The target is a DUF2283 domain-containing protein from a Solirubrobacterales bacterium.

Target sequence: MSVTVADIEFAQHHYDDRGDVLYLSVDGYDGHAPSPHADATPEGHGIEWDDKWRVIAMTLVNFKWLIERDGELRITWPDGHVTRDEPFRVLAAAA

Starting minibinder: SKTYYADFSKPESEASEDLAERVKEEVEEFVEENFDPEKVKYSLTVLVGEAPEDENGNPYKIAFILKADSEEVTDEIELFILEILNQ

Backbone model:
């Protein structure tokens, strides 16, 4: 089941409960190849891009804890816009 | 390739962005000193975010996304990062 975040469709998601981390990746994501571009958000989340600056993966750290604390998951994108209303409460409940 | 995350105590005397930059710079030096730069490609992102307070009251978690085209390189970079973070 795909997940859409900020109008980006991620074909895959995986929750690792040891670290409370949700991984999102696009179809065809290669987890073994270095990503051409990567950055962290102020909230401590990771974003990876391909060589054409299309988002290919996200790493959402302290995923359930932040949702329980805030009722949402704030992501500050590199262009400065902020998203809060994403499918994360559903994903947290399913994990 | 590896995505690595752990509950590390961030030193109170070091800002989150300074720690992230230091780790990235030290890993870059480590790779340049220990591997052939034409044969090694890696990407490293250091993630510092709010977390439940640890046993000392530190409310931060340090995680990183480390990907390399060799498991040996990935393992050696990971060990180096853990050494930095535990020192």
């Amino acid at each position: 089941m795909s997940v859409t975040v900020a109008d980006i469709e991620f074909a895959q998601h995986h929750y690792d409960d040891r670290g409370d981390v949700l991984y999102l990746s696009v179809d065809g994501y290669d987890g073994h190849a270095p990503s051409p571009h990567a950055d962290a958000t102020p909230e401590g989340h990771g974003i990876e891009w391909d060589d054409k600056w299309r988002v290919i993966a996200m790493t959402l750290v302290n995923f359930k804890w932040l949702i329980e604390r805030d009722g949402e998951l704030r992501i500050t994108w590199p262009d400065g816009h902020v998203t809060r209303d994403e499918p994360f409460r559903v994903l947290a409940a399913a994990a | 390739s590896k995505t690595y995350y752990a509950d590390f105590s961030k030193p109170e005397s070091e800002a989150s962005e300074d720690l992230a930059e230091r780790v990235k710079e030290e890993v870059e030096e480590f790779v340049e000193e220990n591997f052939d730069p034409e044969k090694v490609k890696y990407s490293l992102t250091v993630l510092v975010g709010e977390a439940p307070e640890d046993e000392n009251g530190n409310p931060y978690k340090i995680a990183f996304i480390l990907k390399a085209d060799s498991e040996e390189v990935t393992d050696e970079i990971e060990l180096f990062i853990l050494e930095i973070l535990n020192q």

Every structure and binding effect described here is computed, and none has been measured.

The first design makes the replacements S1A/Y5F/A51P. Binder S1 hydrogen-bonds to the target's G31 backbone, Y5 on the first strand rests against target R18, G19 and V21, and A51 skims the surface. The combination likely disfavors complex formation strongly. A1 bonds to target H32 instead, F5 loses R18, and binder S43 and T45 also give up contacts, suggesting a wider disturbance.

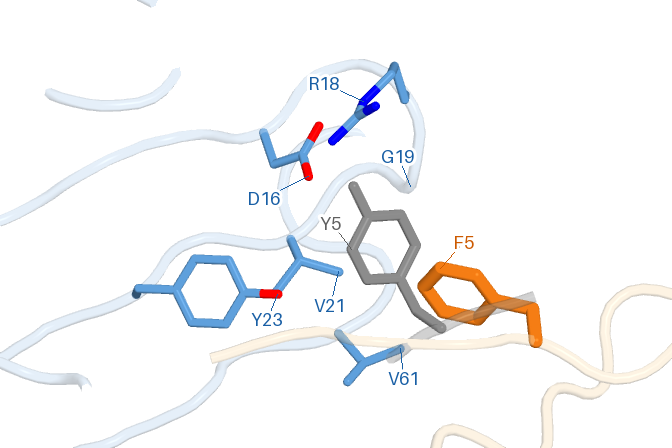
Y5F near target R18, G19 and V21, with the old side chain gray, the new one orange and target residues blue. Here and below, any dashes link polar atoms that lie close in one sampled model; a bond that most other predictions lack is treated as absent in the text.

L47R/E50Q alters the binder's second strand, where L47 lies over target A40, G44, H45 and G46, and E50 forms a salt bridge with target R69. Built from the starting design, this variant is predicted to be by far the weaker binder. It cannot be placed reliably on the target. Glycines expose the target's backbone as a flat surface, which plausibly suits leucine better than charged arginine.

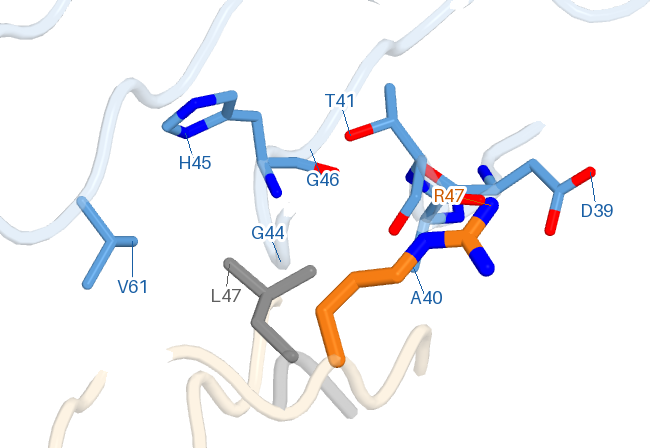
L47R, laid onto the earlier pose, by target A40 and G44 to G46.

S43Q/E50K/A51L/K67D revisits binder positions 50 and 51 and replaces S43, which bonds to the target's S35 backbone, and K67, which pairs with target E48 and bonds to Y29 and nearby residues. Following these replacements, the target is expected to be bound far worse. No dependable pose emerges, but both charge reversals are suspect, since each would turn a salt bridge into a repulsion.

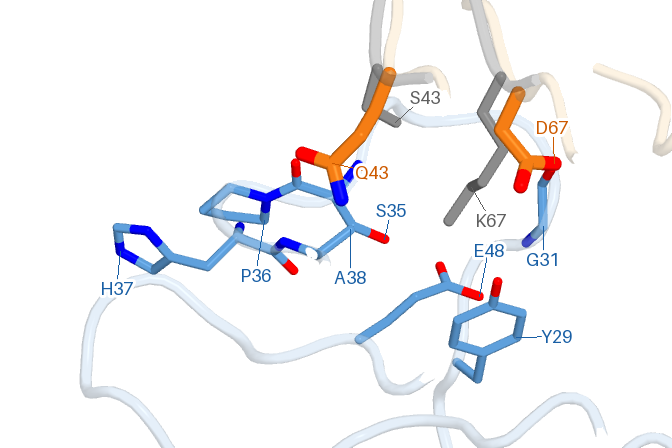
K67D and S43Q, laid onto the earlier pose, near target Y29, S35 and E48.

Y5A/E50Q/K61R/A68K changes binder Y5 and E50 along with K61, which has no lasting contact, and A68, which brushes target H32 and P34. The predicted interaction suffers greatly. A5 loses its hold, and Q50 keeps only a hydrogen bond to target R69. R61 reaches target G19, V61 and N62, but this apparently cannot offset a missing ring and charge pair.

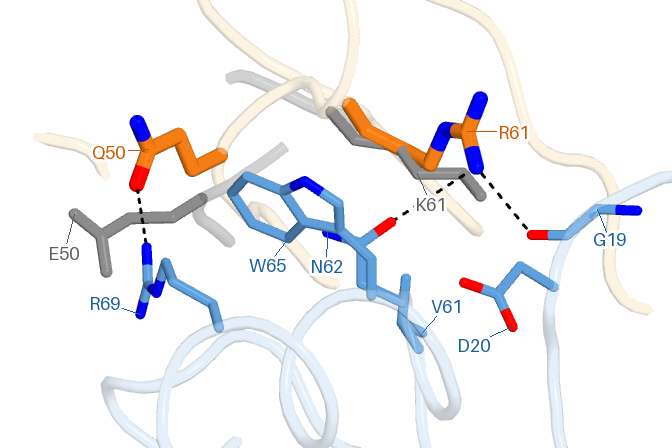
E50Q and K61R near target G19, N62, W65 and R69.

L47Y/V48I enlarges the binder's leucine over the glycine patch and the adjacent valine, which grazes target P42 to G44. The pair likely disfavors complex formation heavily. The pose is uncertain, so crowding by tyrosine on this flat surface is only a guess.

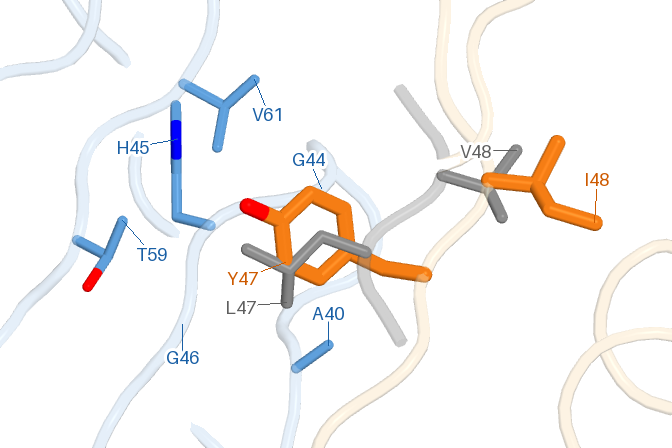
L47Y and V48I beside target A40 and G44 to G46.

In T45M/V48E/K61S/L82Q, binder T45 is the residue clearly engaged, against target D39 and A40, while V48 is marginal and K61 and L82 stand free. This variant is predicted to be much weaker than the starting design. Again no trustworthy pose appears. E48 might be repelled by the target's nearby E43, though no replacement can be singled out.

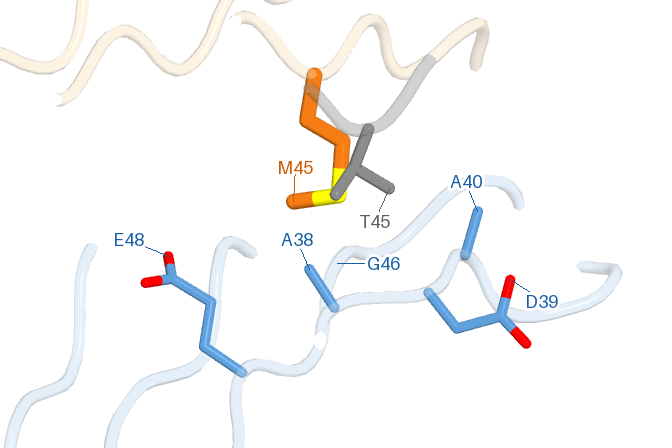
T45M near target A38, D39, A40, G46 and E48.

T45M/A63T/T74V/L82A makes the same replacement beside target D39 and A40, with others at binder positions that lack persistent contact: 63 on the third strand, and 74 and 82 in the second helix. Following them, the target is expected to be bound better, and this design becomes the current lead. M45 reaches target A38, G46 and E48, T63 approaches V61, and binder T3 and Y5 now meet H32. Long, flexible methionine may cover this surface better than threonine. Its presence in the previous design shows why a group's result cannot be assigned to each member.

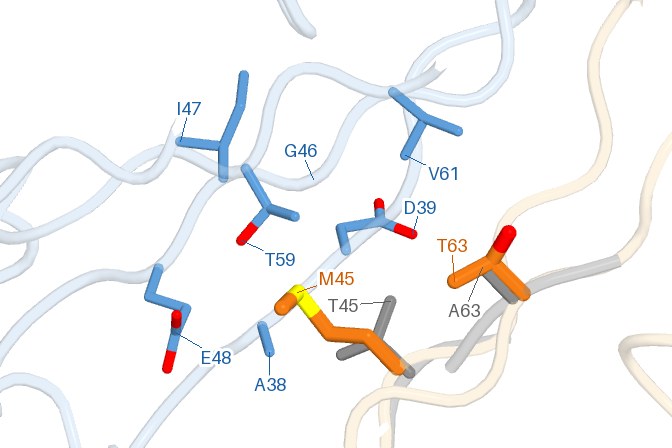
T45M and A63T among target A38, G46, E48 and V61.

K24L/K41S/Y42I/K67R replaces binder residues lightly touching target D39 (K24) or P34 (K41 and Y42), plus K67, which holds the target's G31 backbone and E48. The modelled interaction suffers relative to the current lead. S41 gains a bond to the target's H32 backbone, but R67 abandons the salt bridge and lies against Y23. Keeping a charge does not guarantee keeping its geometry.

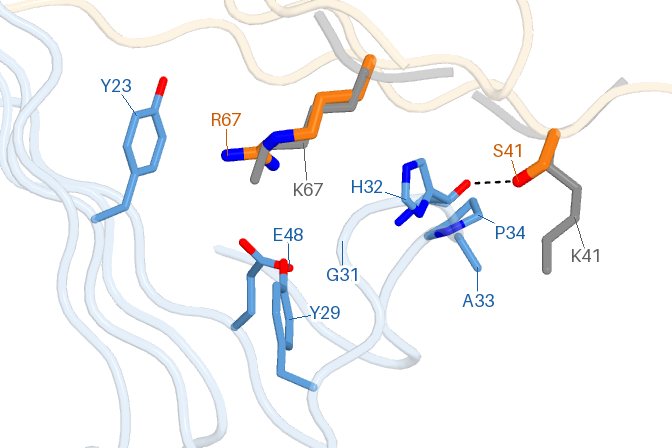
K67R and K41S near target Y23, H32 and E48, with the old binder laid onto the new pose.

Y5F/F64V/F80L removes the binder's Y5 hydroxyl, at a residue that now bonds to target Y23 and touches H32, and shrinks phenylalanines with no lasting target contact. The set likely favors complex formation and becomes the current lead. F5 settles against target V21, binder T3 bonds to H32, and T63 closes onto V61. The smaller residues at 64 and 80 may help indirectly by adjusting the binder's fold.

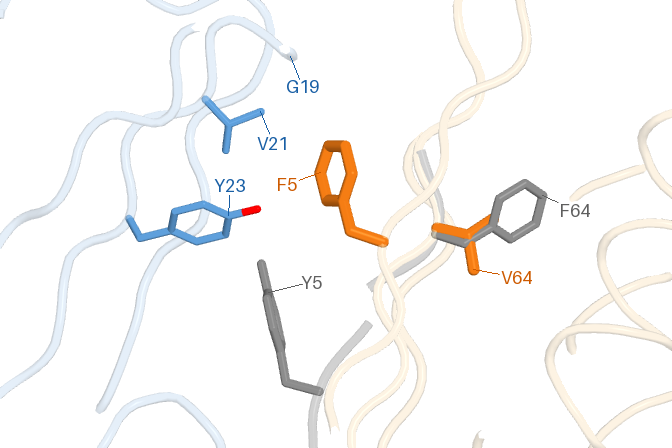
Y5F and F64V with target G19, V21 and Y23, the old binder laid onto the new pose.

Y42R/L47N/T63I changes binder residues at the edge of target P34, over the glycine patch and against V61, respectively. Built from the current lead, it is predicted to be the weaker binder. I63 retains target V61, but N47 trades the patch for a bond to the T41 backbone. The backbone hydrogen bond that the lead makes between binder V48 and target G44 also goes. A small polar side chain probably covers this site poorly.

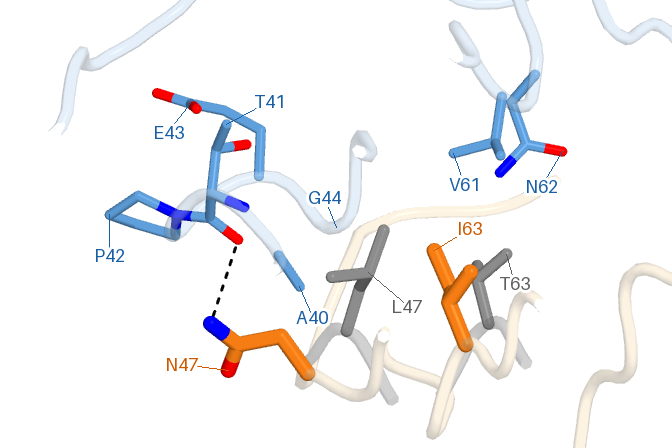
L47N and T63I near target T41, G44 and V61, with the old binder laid onto the new pose.

Y42P/L44Y replaces second-strand binder residues that only graze target P34 and A38. Following this pair, the target is expected to be bound worse than by the current lead. The contacts hardly change and offer no explanation, although proline lacks a backbone NH and often disrupts strands.

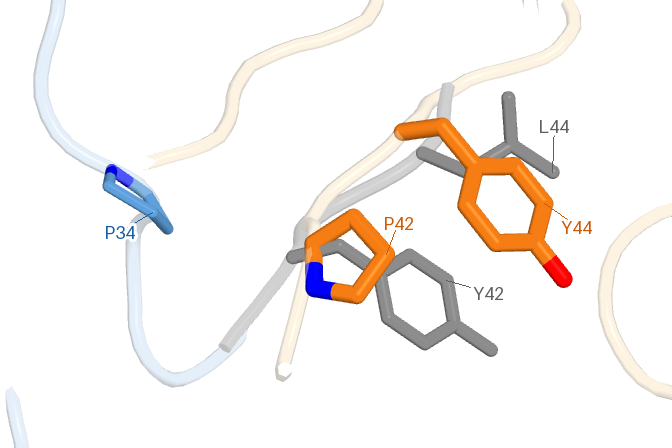
Y42P and L44Y with target P34.

L47F/E50K returns to the binder's leucine on the glycine patch and its glutamate, which meets target N62, W65 and R69. The predicted interaction suffers severely. F47 keeps the patch and adds target V61, yet binder V48 loses its backbone bond to G44, and K50 loses W65 and R69. Placing lysine near arginine probably hurts, and the ring may push the strand out of line.

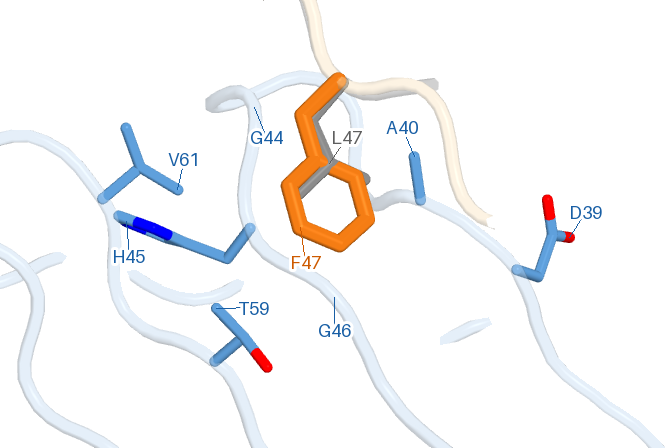
L47F over target A40, G44 to G46 and V61.

T3V/F5Y alters the binder's first strand, where T3 hydrogen-bonds to target H32 and F5 rests on V21. The pair likely favors complex formation and becomes the current lead. V3 makes nonpolar contact with H32, and the restored Y5 stays on V21. Valine has threonine's shape without a hydroxyl to strip of water, which may help. Both rings at position 5 have featured in gains, so neither is clearly superior.

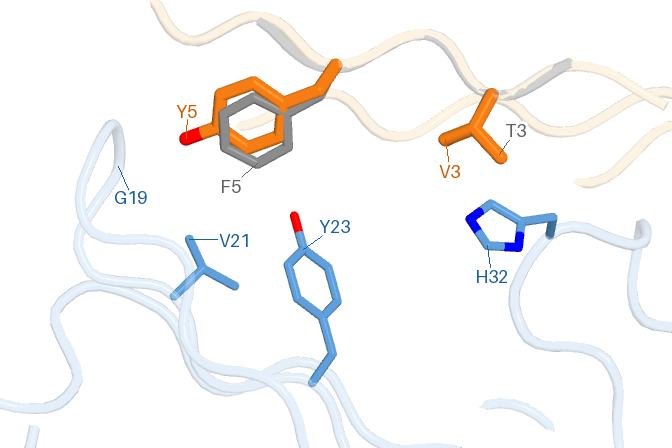
F5Y and T3V near target V21, Y23 and H32.

S1A/Y5W/D7E/T63A changes binder Y5 and T63, which lie against target V21 and V61, and the peripheral S1 and D7. This variant is predicted to be far weaker than the current lead. W5 bonds to target Y23 but leaves V21, A63 falls short of V61, and binder I65 loses T59. The loss of this nonpolar coverage is a plausible cause.

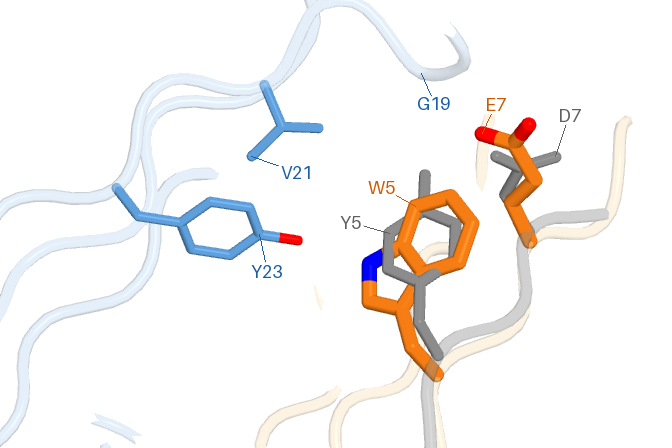
Y5W and D7E by target G19, V21 and Y23.

V48L/E50D/I65H/D69V replaces binder V48, backbone-bonded to target G44; E50, paired with R69; I65, lying on Y23 and T59; and D69, near P34. Following these replacements, the target is expected to be bound far worse. L48 and D50 preserve the backbone bond and salt bridge, and V69 gains target P34. H65, however, loses Y23 and T59, while binder T63 loses V61, so polar histidine may unseat the third strand.

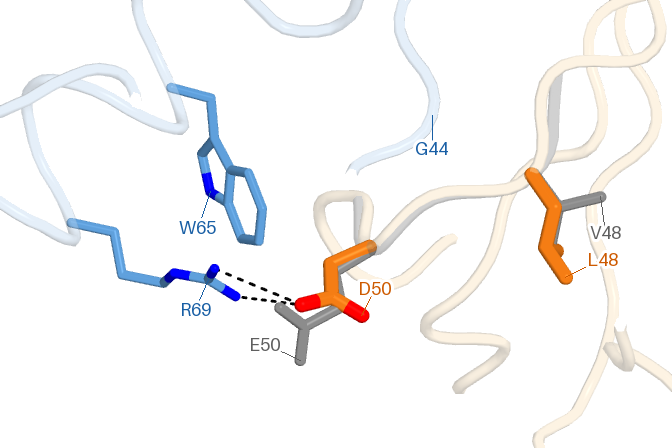
E50D and V48L near target G44, W65 and R69.

E50W/K67R/D69R replaces the binder's salt-bridge partners for target R69 and E48, plus the loop aspartate near P34. The modelled interaction suffers greatly. This time R67 keeps target E48, and the binder's new R69 pairs with target D30. But W50 loses target W65 and R69, and binder L47 and V48 lose G44. The new charge pair seemingly cannot compensate for a loosened second strand.

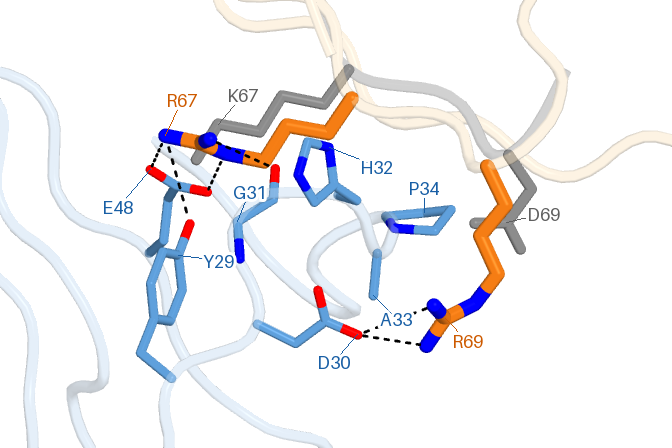
K67R and D69R near target Y29, D30, H32 and E48.

The best design overall is the lead reached with T3V/F5Y. It differs from the start by T3V/T45M/A63T/F64V/T74V/F80L/L82A and is predicted to bind far better, with a confidently modelled interface.

Final sequence: SKVYYADFSKPESEASEDLAERVKEEVEEFVEENFDPEKVKYSLMVLVGEAPEDENGNPYKITVILKADSEEVVDEIELLIAEILNQ

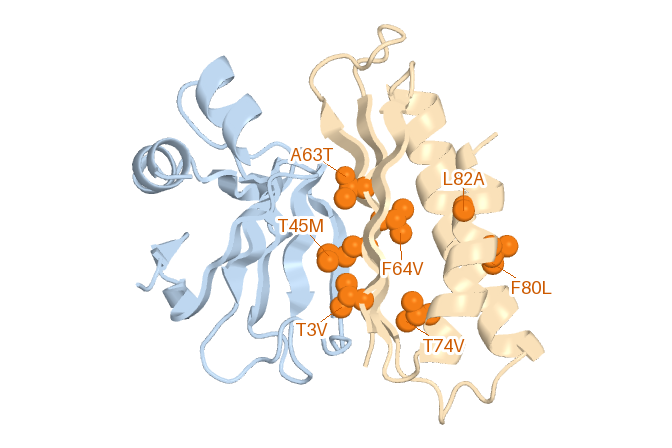
The final complex, with the target pale blue, the binder pale orange and side chains that differ from the start as orange spheres.

The predictions favor a binder sheet with nonpolar contacts held between two salt bridges. On the second strand, they favor leucine at 47 over the target's glycine patch, methionine at 45 reaching A38 and G46, serine at 43 by S35, and a backbone bond from V48 to G44. Binder I65 covers target Y23 and T59, and T63 covers V61. On the first strand, valine at 3 suits target H32, and tyrosine or phenylalanine at 5 suits V21. The favored charges are glutamate at 50, facing target R69, and lysine at 67, facing target E48.

The predictions argue against reversing those charges, placing polar or aromatic residues at 47, using alanine or tryptophan at 5, histidine at 65, or proline in the second strand. Every design that replaces L47, E50 or K67 is predicted to bind worse, but no replacement is tested alone, so each preference remains an inference.